Interviewer: The target is UPF0305 protein Mpal_0722 from Methanomicrobiales: MNGSDLLLRIQSDLEEISGYTSRIAVEIPLRSEEPSTIISRLAVYNYQTYLEIRSLSGIAPDFEIDEKRLGQMYSVLAHYLDRYAPGNEDLHCYVTAISIYLTFIAHKPLHPPGSFSEEIQIVRRGSLYYCSGRRKFIRDNPSLCRFCVCQPA

The starting nanobody, numbered sequentially along its chain, is: QVQLQESGGGLVQAGGSLRLSCAASGRAYEIRGMGWFRQAPGKEREFVAAIRWYSGSAKYVDSVKGRFTISRDNSKNTVYLEMNSLKPEDTAVYYCGAILSFRGNIALEEDYNYWGQGTQVTVSS

Backbone model:
Amino acid sequence: MNGSDLLLRIQSDLEEISGYTSRIAVEIPLRSEEPSTIISRLAVYNYQTYLEIRSLSGIAPDFEIDEKRLGQMYSVLAHYLDRYAPGNEDLHCYVTAISIYLTFIAHKPLHPPGSFSEEIQIVRRGSLYYCSGRRKFIRDNPSLCRFCVCQPA
Amino acid sequence: QVQLQESGGGLVQAGGSLRLSCAASGRAYEIRGMGWFRQAPGKEREFVAAIRWYSGSAKYVDSVKGRFTISRDNSKNTVYLEMNSLKPEDTAVYYCGAILSFRGNIALEEDYNYWGQGTQVTVSS
Repeated sequence: MNGSDLLLRIQSDLEEISGYTSRIAVEIPLRSEEPSTIISRLAVYNYQTYLEIRSLSGIAPDFEIDEKRLGQMYSVLAHYLDRYAPGNEDLHCYVTAISIYLTFIAHKPLHPPGSFSEEIQIVRRGSLYYCSGRRKFIRDNPSLCRFCVCQPA
Repeated sequence: QVQLQESGGGLVQAGGSLRLSCAASGRAYEIRGMGWFRQAPGKEREFVAAIRWYSGSAKYVDSVKGRFTISRDNSKNTVYLEMNSLKPEDTAVYYCGAILSFRGNIALEEDYNYWGQGTQVTVSS
């Protein structure tokens, strides 16, 4: 599987939840106008990533995907989302598609760069990202930090 | 490519219990749902139970509601069918199937992309 195959799968999954993403499109401007919470900052970042995914034509990175690592990330995402958002199928699909894109295609952090929370500060230095929260949160069960592109800060 | 392997079938007396397992391998991360279908001799394959991979939402045929429970283990890429209060009419070959489409109808045989070899369940009176 190459990057183009994965991108097409991600785009197909997101198209299947177009009713959900249409609702998100109405809600996000309202969140952007309010004082930021952690949830609102993440929602805006994910929606910006969704728009980025939709802007990509059939042209995607021509590199091989590590399918073992991809399968591990899908499994951890499923466990993570079952714990924190049980029963919300559309949200599961949305967050999964975006997270896989960020890691395997865009090579961007799973959390927005900058001051995301008191414990998570993400700084870009050249082509690399550094996360102050990684050393702590990588030990959680489940944790997505082992898949995030950020280095420890 | 996804490969499916059923296990746990056998012979049991009416009123007994069995637990079927279906392990997915290969590109198992492409799975969006899994289900169990059964086929008695001379009959068409019929829906028994299915589960959405992400949400864990389950669907059952009416004749098994309250007796059968479907569940999944994401870490093992495995779906289970707990079968209790078994009846002679539950006798069939049980097939595990996998669906790749998020919008696929998990109760419709024709929406399934991959199938296991089947495991025999025989319920004696």

Designer: All structures and effects here are computed predictions, and no binding has been measured.

Interviewer: The first candidate carries E30W, in CDR1. What does it do?

Designer: The binder's Glu30 has a backbone hydrogen bond to the target's Arg9. The predicted effect is positive, so this becomes the template. Trp30 lies against target Met1, Arg9 and Tyr74 and hydrogen-bonds to Tyr74. Its broad ring probably covers surface that glutamate leaves exposed, outweighing the framework contacts lost with target Ala78 and Asp82.

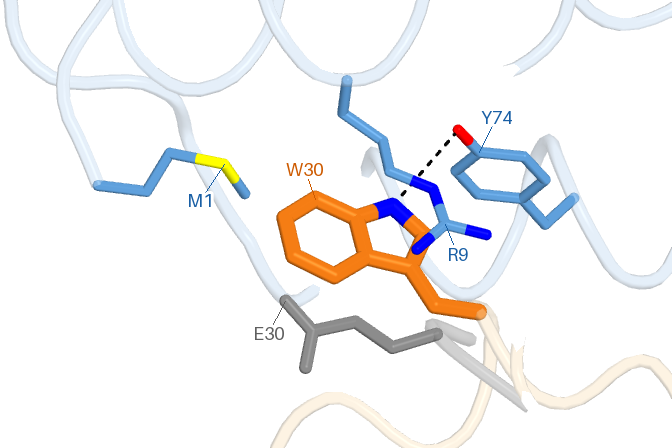
E30W beside target Met1, Arg9 and Tyr74, with the old side chain gray, the new one orange and target residues blue. These views use one predicted model apiece and draw its polar contacts as dashes; the discussion ignores those that don't recur across predictions.

Interviewer: What about W30I?

Designer: This replaces the ring touching target Met1, Arg9 and Tyr74. The predicted effect is strongly negative. Ile30 makes only a backbone hydrogen bond to Arg9. Being hydrophobic is apparently not enough, and the position seems to need tryptophan's reach.

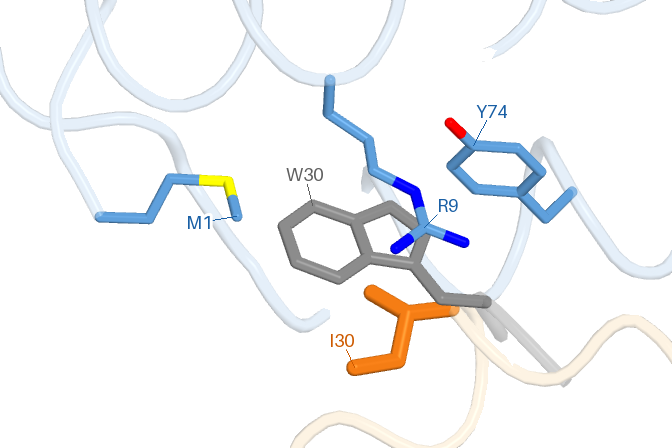
W30I with target Met1, Arg9 and Tyr74.

Interviewer: And R52D/Y54R, in CDR2?

Designer: Arg52 grazes target Glu89, while Tyr54 rests on target His92. Together the mutations have a negative predicted effect. Arg54 contacts and hydrogen-bonds to His92, but Asp52 finds no stable partner and binder Ser55 loses Glu89. An acid near Glu89 may be unfavorable, though either mutation could be responsible.

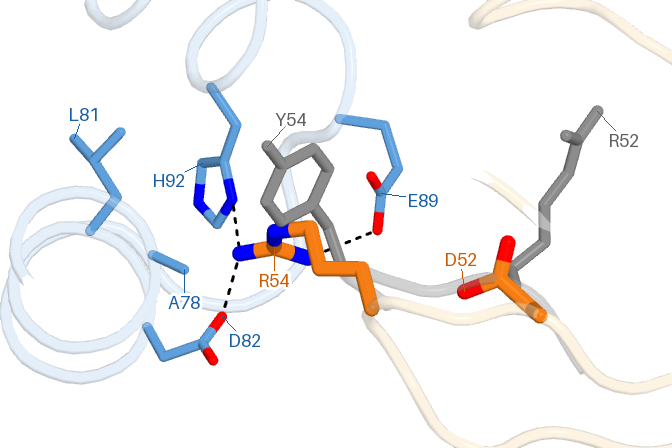
R52D/Y54R with target Ala78, Leu81, Asp82, Glu89 and His92.

Interviewer: How does Y29W/F102R fare?

Designer: Tyr29 sits against target Met1, Leu70, Gly71 and Tyr74 and hydrogen-bonds to Glu67. Phe102, in CDR3, touches target Cys93 and bonds through its backbone to Glu16. The predicted effect is negative. Trp29 loses Met1 and Glu67. Arg102 forms salt bridges with target Glu89 and Asp90, but binder Arg103 loses its own to Asp90. The gains may not offset the losses, although I cannot separate the two mutations.

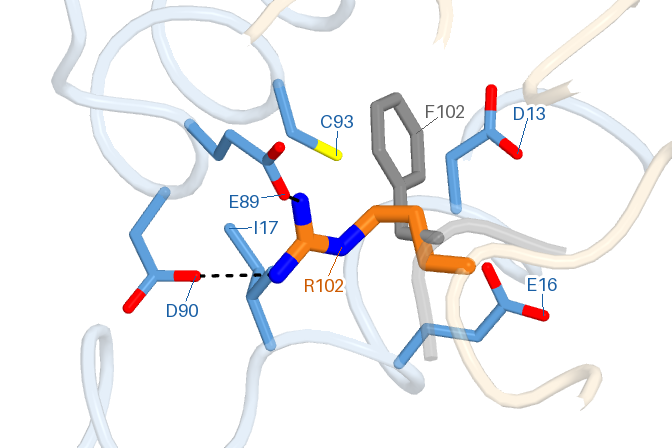
F102R with target Asp13, Glu16, Ile17, Glu89, Asp90 and Cys93.

Interviewer: What happens with S55G?

Designer: Ser55, in CDR2, touches and hydrogen-bonds to target Glu89. The predicted effect is neutral, and the template stays. Gly55 only skims the target, binder Trp30 loses its hydrogen bond to Tyr74, and framework Arg72 regains a salt bridge with target Asp82. The serine's bond seems dispensable, or is compensated for.

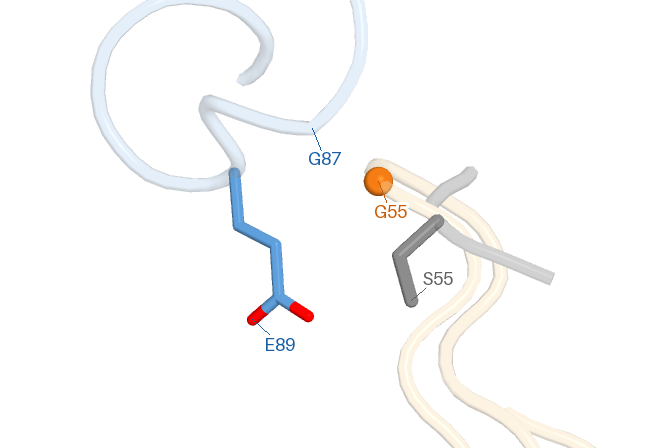
S55G with target Gly87 and Glu89.

Interviewer: And R52S/S101M?

Designer: Arg52 has only its glancing contact with target Glu89, and Ser101, in CDR3, hydrogen-bonds to target Glu16. This pair is negative in predicted effect. Ser52 still brushes Glu89, while Met101 leans on Glu16 without the bond. Losing a polar partner for that carboxylate could be the cost, as could removing the positive charge at 52.

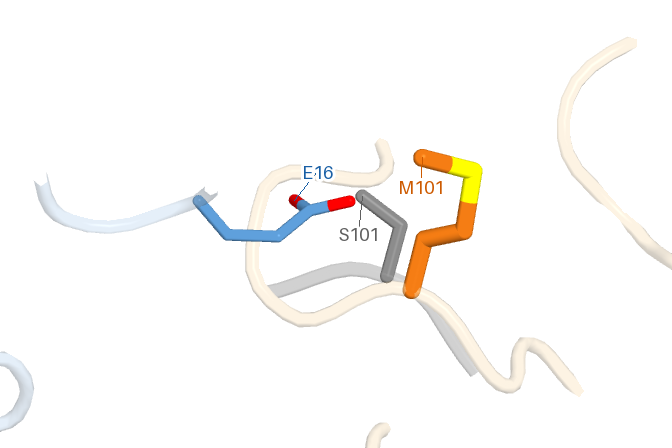
S101M with target Glu16.

Interviewer: What does R32D do in CDR1?

Designer: Arg32 forms a salt bridge with target Asp13 but lies near the like charge of target Arg9. Reversing the charge has a large negative predicted effect. Asp32 does pair with Arg9, but the Asp13 bridge goes, and binder Tyr54 loses His92. Perhaps an acid sits poorly near Asp13, though the contacts do not fully explain so large a drop.

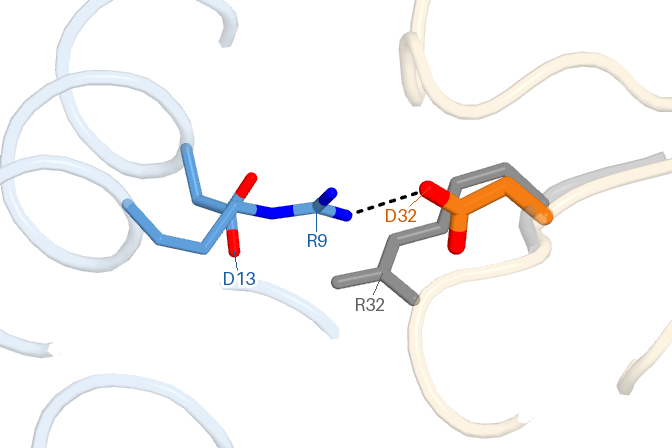
R32D with target Arg9 and Asp13.

Interviewer: What about Y29R?

Designer: It removes the tyrosine that contacts target Met1, Leu70, Gly71, Tyr74 and Glu67. The predicted effect is sharply negative, and no reliable placement of the binder emerges. Arginine could in principle pair with Glu67, but a flexible, charged chain is probably a poor substitute for a ring on this largely nonpolar patch.

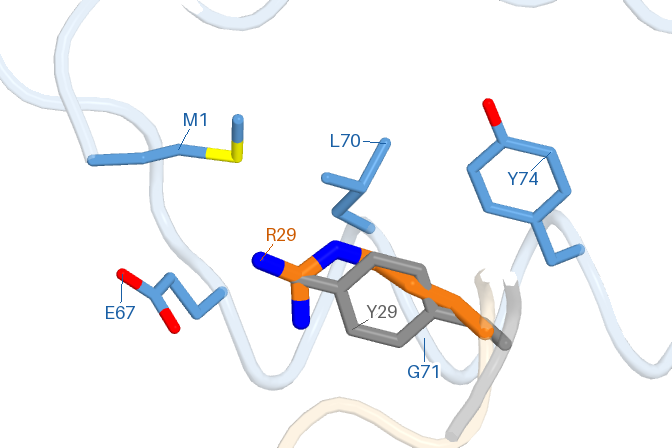
Y29R with target Met1, Glu67, Leu70, Gly71 and Tyr74.

Interviewer: And F102Y?

Designer: Phe102 has its contact with target Cys93 and its backbone bond to Glu16. Here the predicted effect is positive, and Tyr102 joins Trp30 in the template. It keeps both interactions and also lies against target Asp13. The ring may fit a little differently, but no new hydrogen bond accounts for the gain.

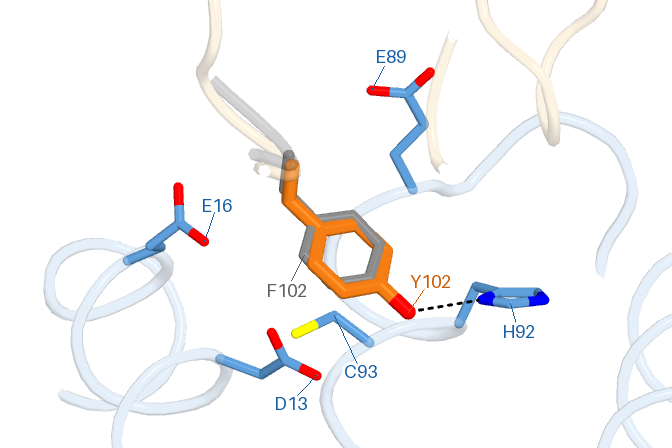
F102Y with target Asp13, Glu16, Glu89, His92 and Cys93.

Interviewer: What does S55G do on this template?

Designer: Ser55 is still touching and hydrogen-bonding to target Glu89. Again the predicted effect is neutral, so serine stays. Gly55 just grazes target Asp82 and Gly87. With no compensating contact this time, the serine's bond probably contributes little.

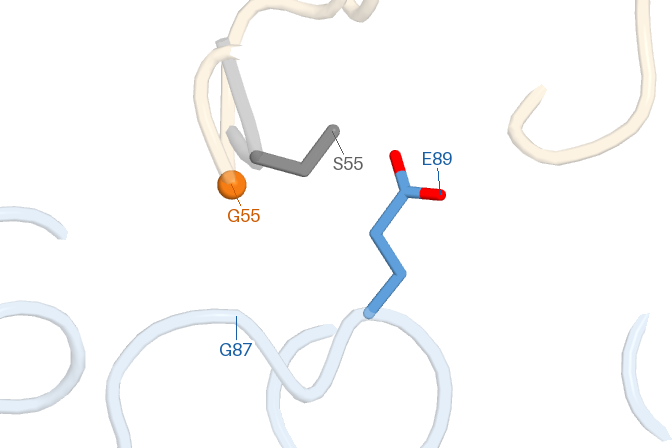
S55G on the Tyr102 template, with target Gly87 and Glu89.

Interviewer: How about Y102I?

Designer: Tyr102 touches target Asp13 and Cys93, with the backbone bond to Glu16. The predicted effect is negligible, and the template keeps tyrosine. Ile102 preserves that bond and nestles against target Glu16, Ile17, Glu89 and Cys93, while binder Tyr54 also reaches Cys93 and Trp30 loses its hydrogen bond to Tyr74. Different packing can apparently serve as well here, without a ring or hydroxyl.

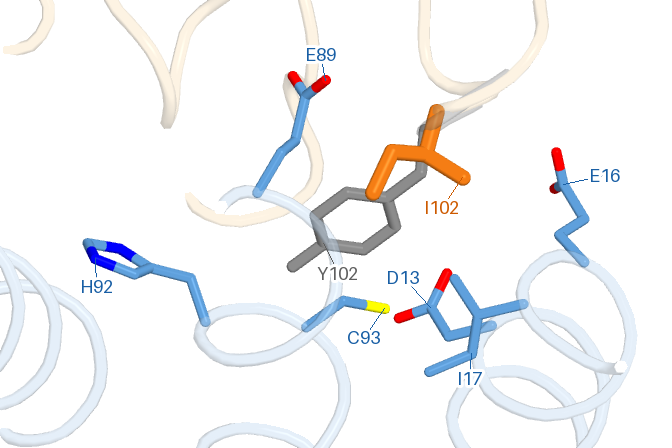
Y102I with target Asp13, Glu16, Ile17, Glu89, His92 and Cys93.

Interviewer: What comes of W53R/R103T?

Designer: Trp53, in CDR2, has no consistent contact with the target. Arg103, in CDR3, touches and hydrogen-bonds to target Glu16 and forms a salt bridge with Asp90. The predicted effect comes out negative. Arg53 also finds no partner, and Thr103 holds Glu16 but loses Asp90. That missing charge pair is a plausible cause, though Trp53 might help shape its loop.

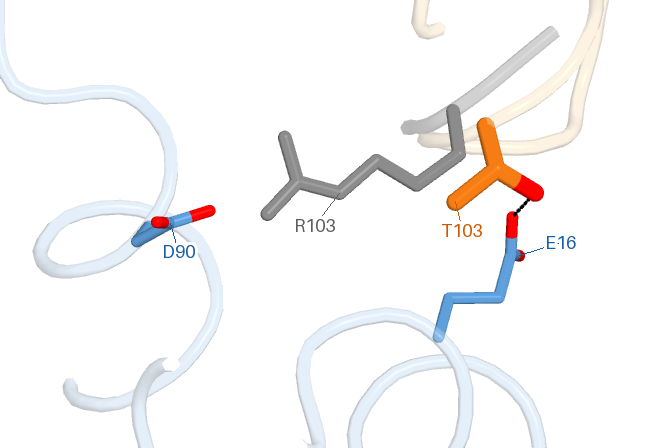
R103T with target Glu16 and Asp90.

Interviewer: And R27Y/L100S?

Designer: Arg27, in CDR1, touches target Met1 and forms a salt bridge with Glu67. Leu100, in CDR3, bonds through its backbone to target Arg9. The combination has a negative predicted effect. Tyr27 rests on Met1 and Glu67 without the bridge, and binder Tyr29 loses its bond to Glu67. Ser100 keeps the backbone bond. Leaving Glu67 without these polar partners may explain it, but Leu100 could also matter structurally.

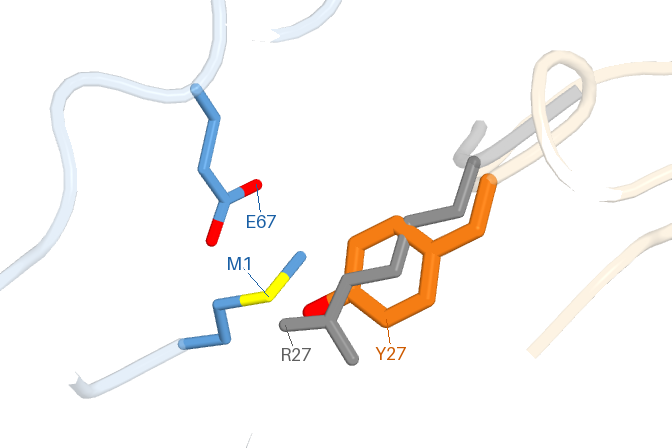
R27Y with target Met1 and Glu67.

Interviewer: What about Y54L?

Designer: Tyr54 rests on target His92. The predicted effect is essentially nil, so the template is unchanged. Leu54 also rests on His92, suggesting that this contact needs no aromatic ring. Binder Arg32 loses its salt bridge to Asp13 at no evident cost, so losing that bridge is unlikely to explain R32D by itself.

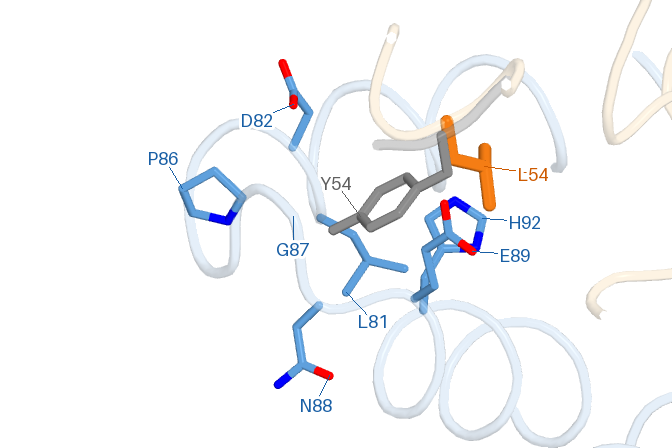
Y54L with target Leu81, Asp82, Pro86, Gly87, Asn88, Glu89 and His92.

Interviewer: And Y54L/R103K?

Designer: The starting points are Tyr54 on target His92, and Arg103 engaging target Glu16 and Asp90. The predicted effect is positive, and both mutations enter the template. Lys103 retains the Asp90 salt bridge, the contact with Glu16 and its own backbone bond to it. Leu54 now only grazes His92, Ser55 lets go of Glu89, and Arg32 loses Asp13. Since Y54L alone is neutral, lysine probably supplies the gain, by itself or with leucine, although these contacts do not show why.

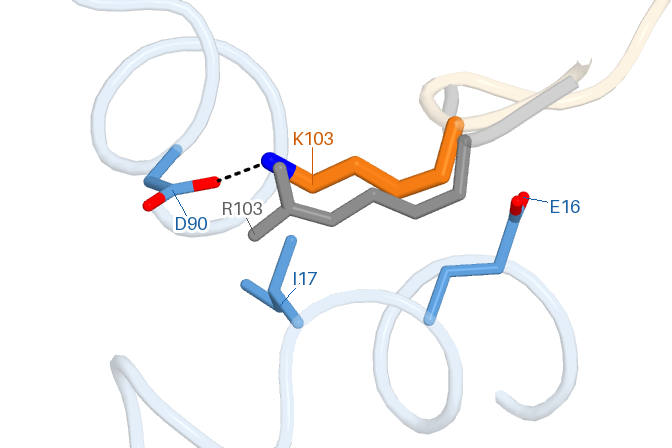
R103K with target Glu16, Ile17 and Asp90.

Interviewer: What does Y29H/K103E do?

Designer: Tyr29 covers target Met1, Leu70, Gly71 and Tyr74 and bonds to Glu67, while Lys103 engages target Glu16 and Asp90. The predicted effect is heavily negative, leaving the binder's position uncertain. Histidine offers a smaller, more polar ring, and glutamate would face two acidic residues. Either change, or both, could be to blame.

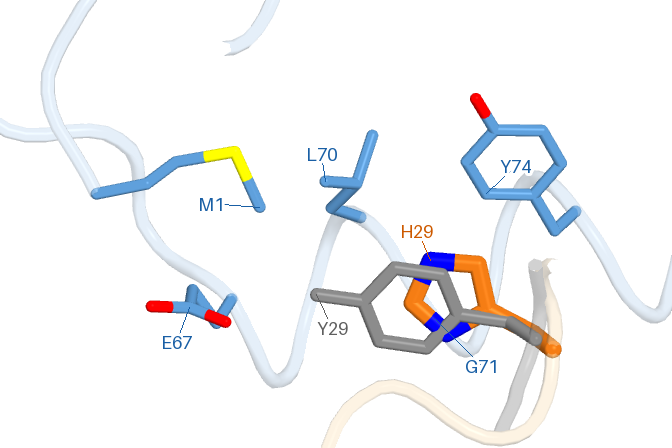
Y29H, overlaid on the template's pose, with target Met1, Glu67, Leu70, Gly71 and Tyr74.

Interviewer: Which design is best overall?

Designer: The one carrying E30W/Y54L/F102Y/R103K. Its predicted effect relative to the start is strongly positive, and its interface is modelled with confidence. The sequence is: QVQLQESGGGLVQAGGSLRLSCAASGRAYWIRGMGWFRQAPGKEREFVAAIRWLSGSAKYVDSVKGRFTISRDNSKNTVYLEMNSLKPEDTAVYYCGAILSYKGNIALEEDYNYWGQGTQVTVSS

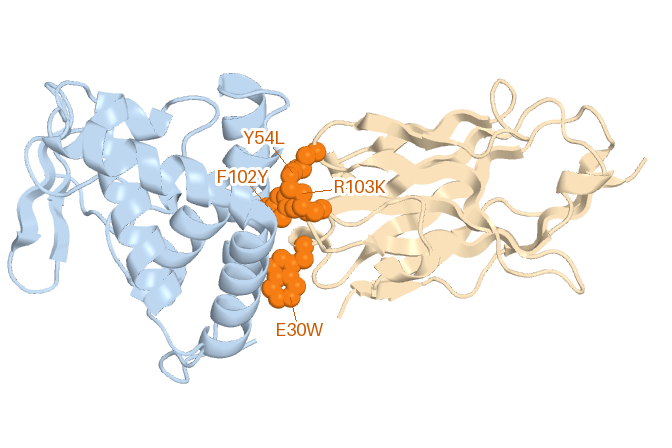
The whole final complex, with the target pale blue, the binder pale orange and side chains that differ from the start as orange spheres.

Interviewer: What does this target want from a binder?

Designer: The predictions favor an interface carried by CDR1 and CDR3. In CDR1, they favor Tyr29 and Trp30 over the target's Met1, Arg9, Leu70, Gly71 and Tyr74, with Arg27 and Tyr29 supplying polar partners for Glu67. In CDR3, they favor tyrosine or isoleucine at 102 against target Cys93 and a positive charge at 103, preferably lysine, toward Asp90, alongside backbone hydrogen bonds to Arg9 and Glu16.

CDR2 tolerates leucine at 54 and glycine at 55. Arg52, which pairs with target Glu89 in the final design, seems worth keeping, though like positions 27 and 103 it is only changed in combination. The clearest things to avoid are arginine at 29, isoleucine at 30 and aspartate at 32. With less certainty, the predictions also disfavor acids at 52 and 103, where the target is itself acidic.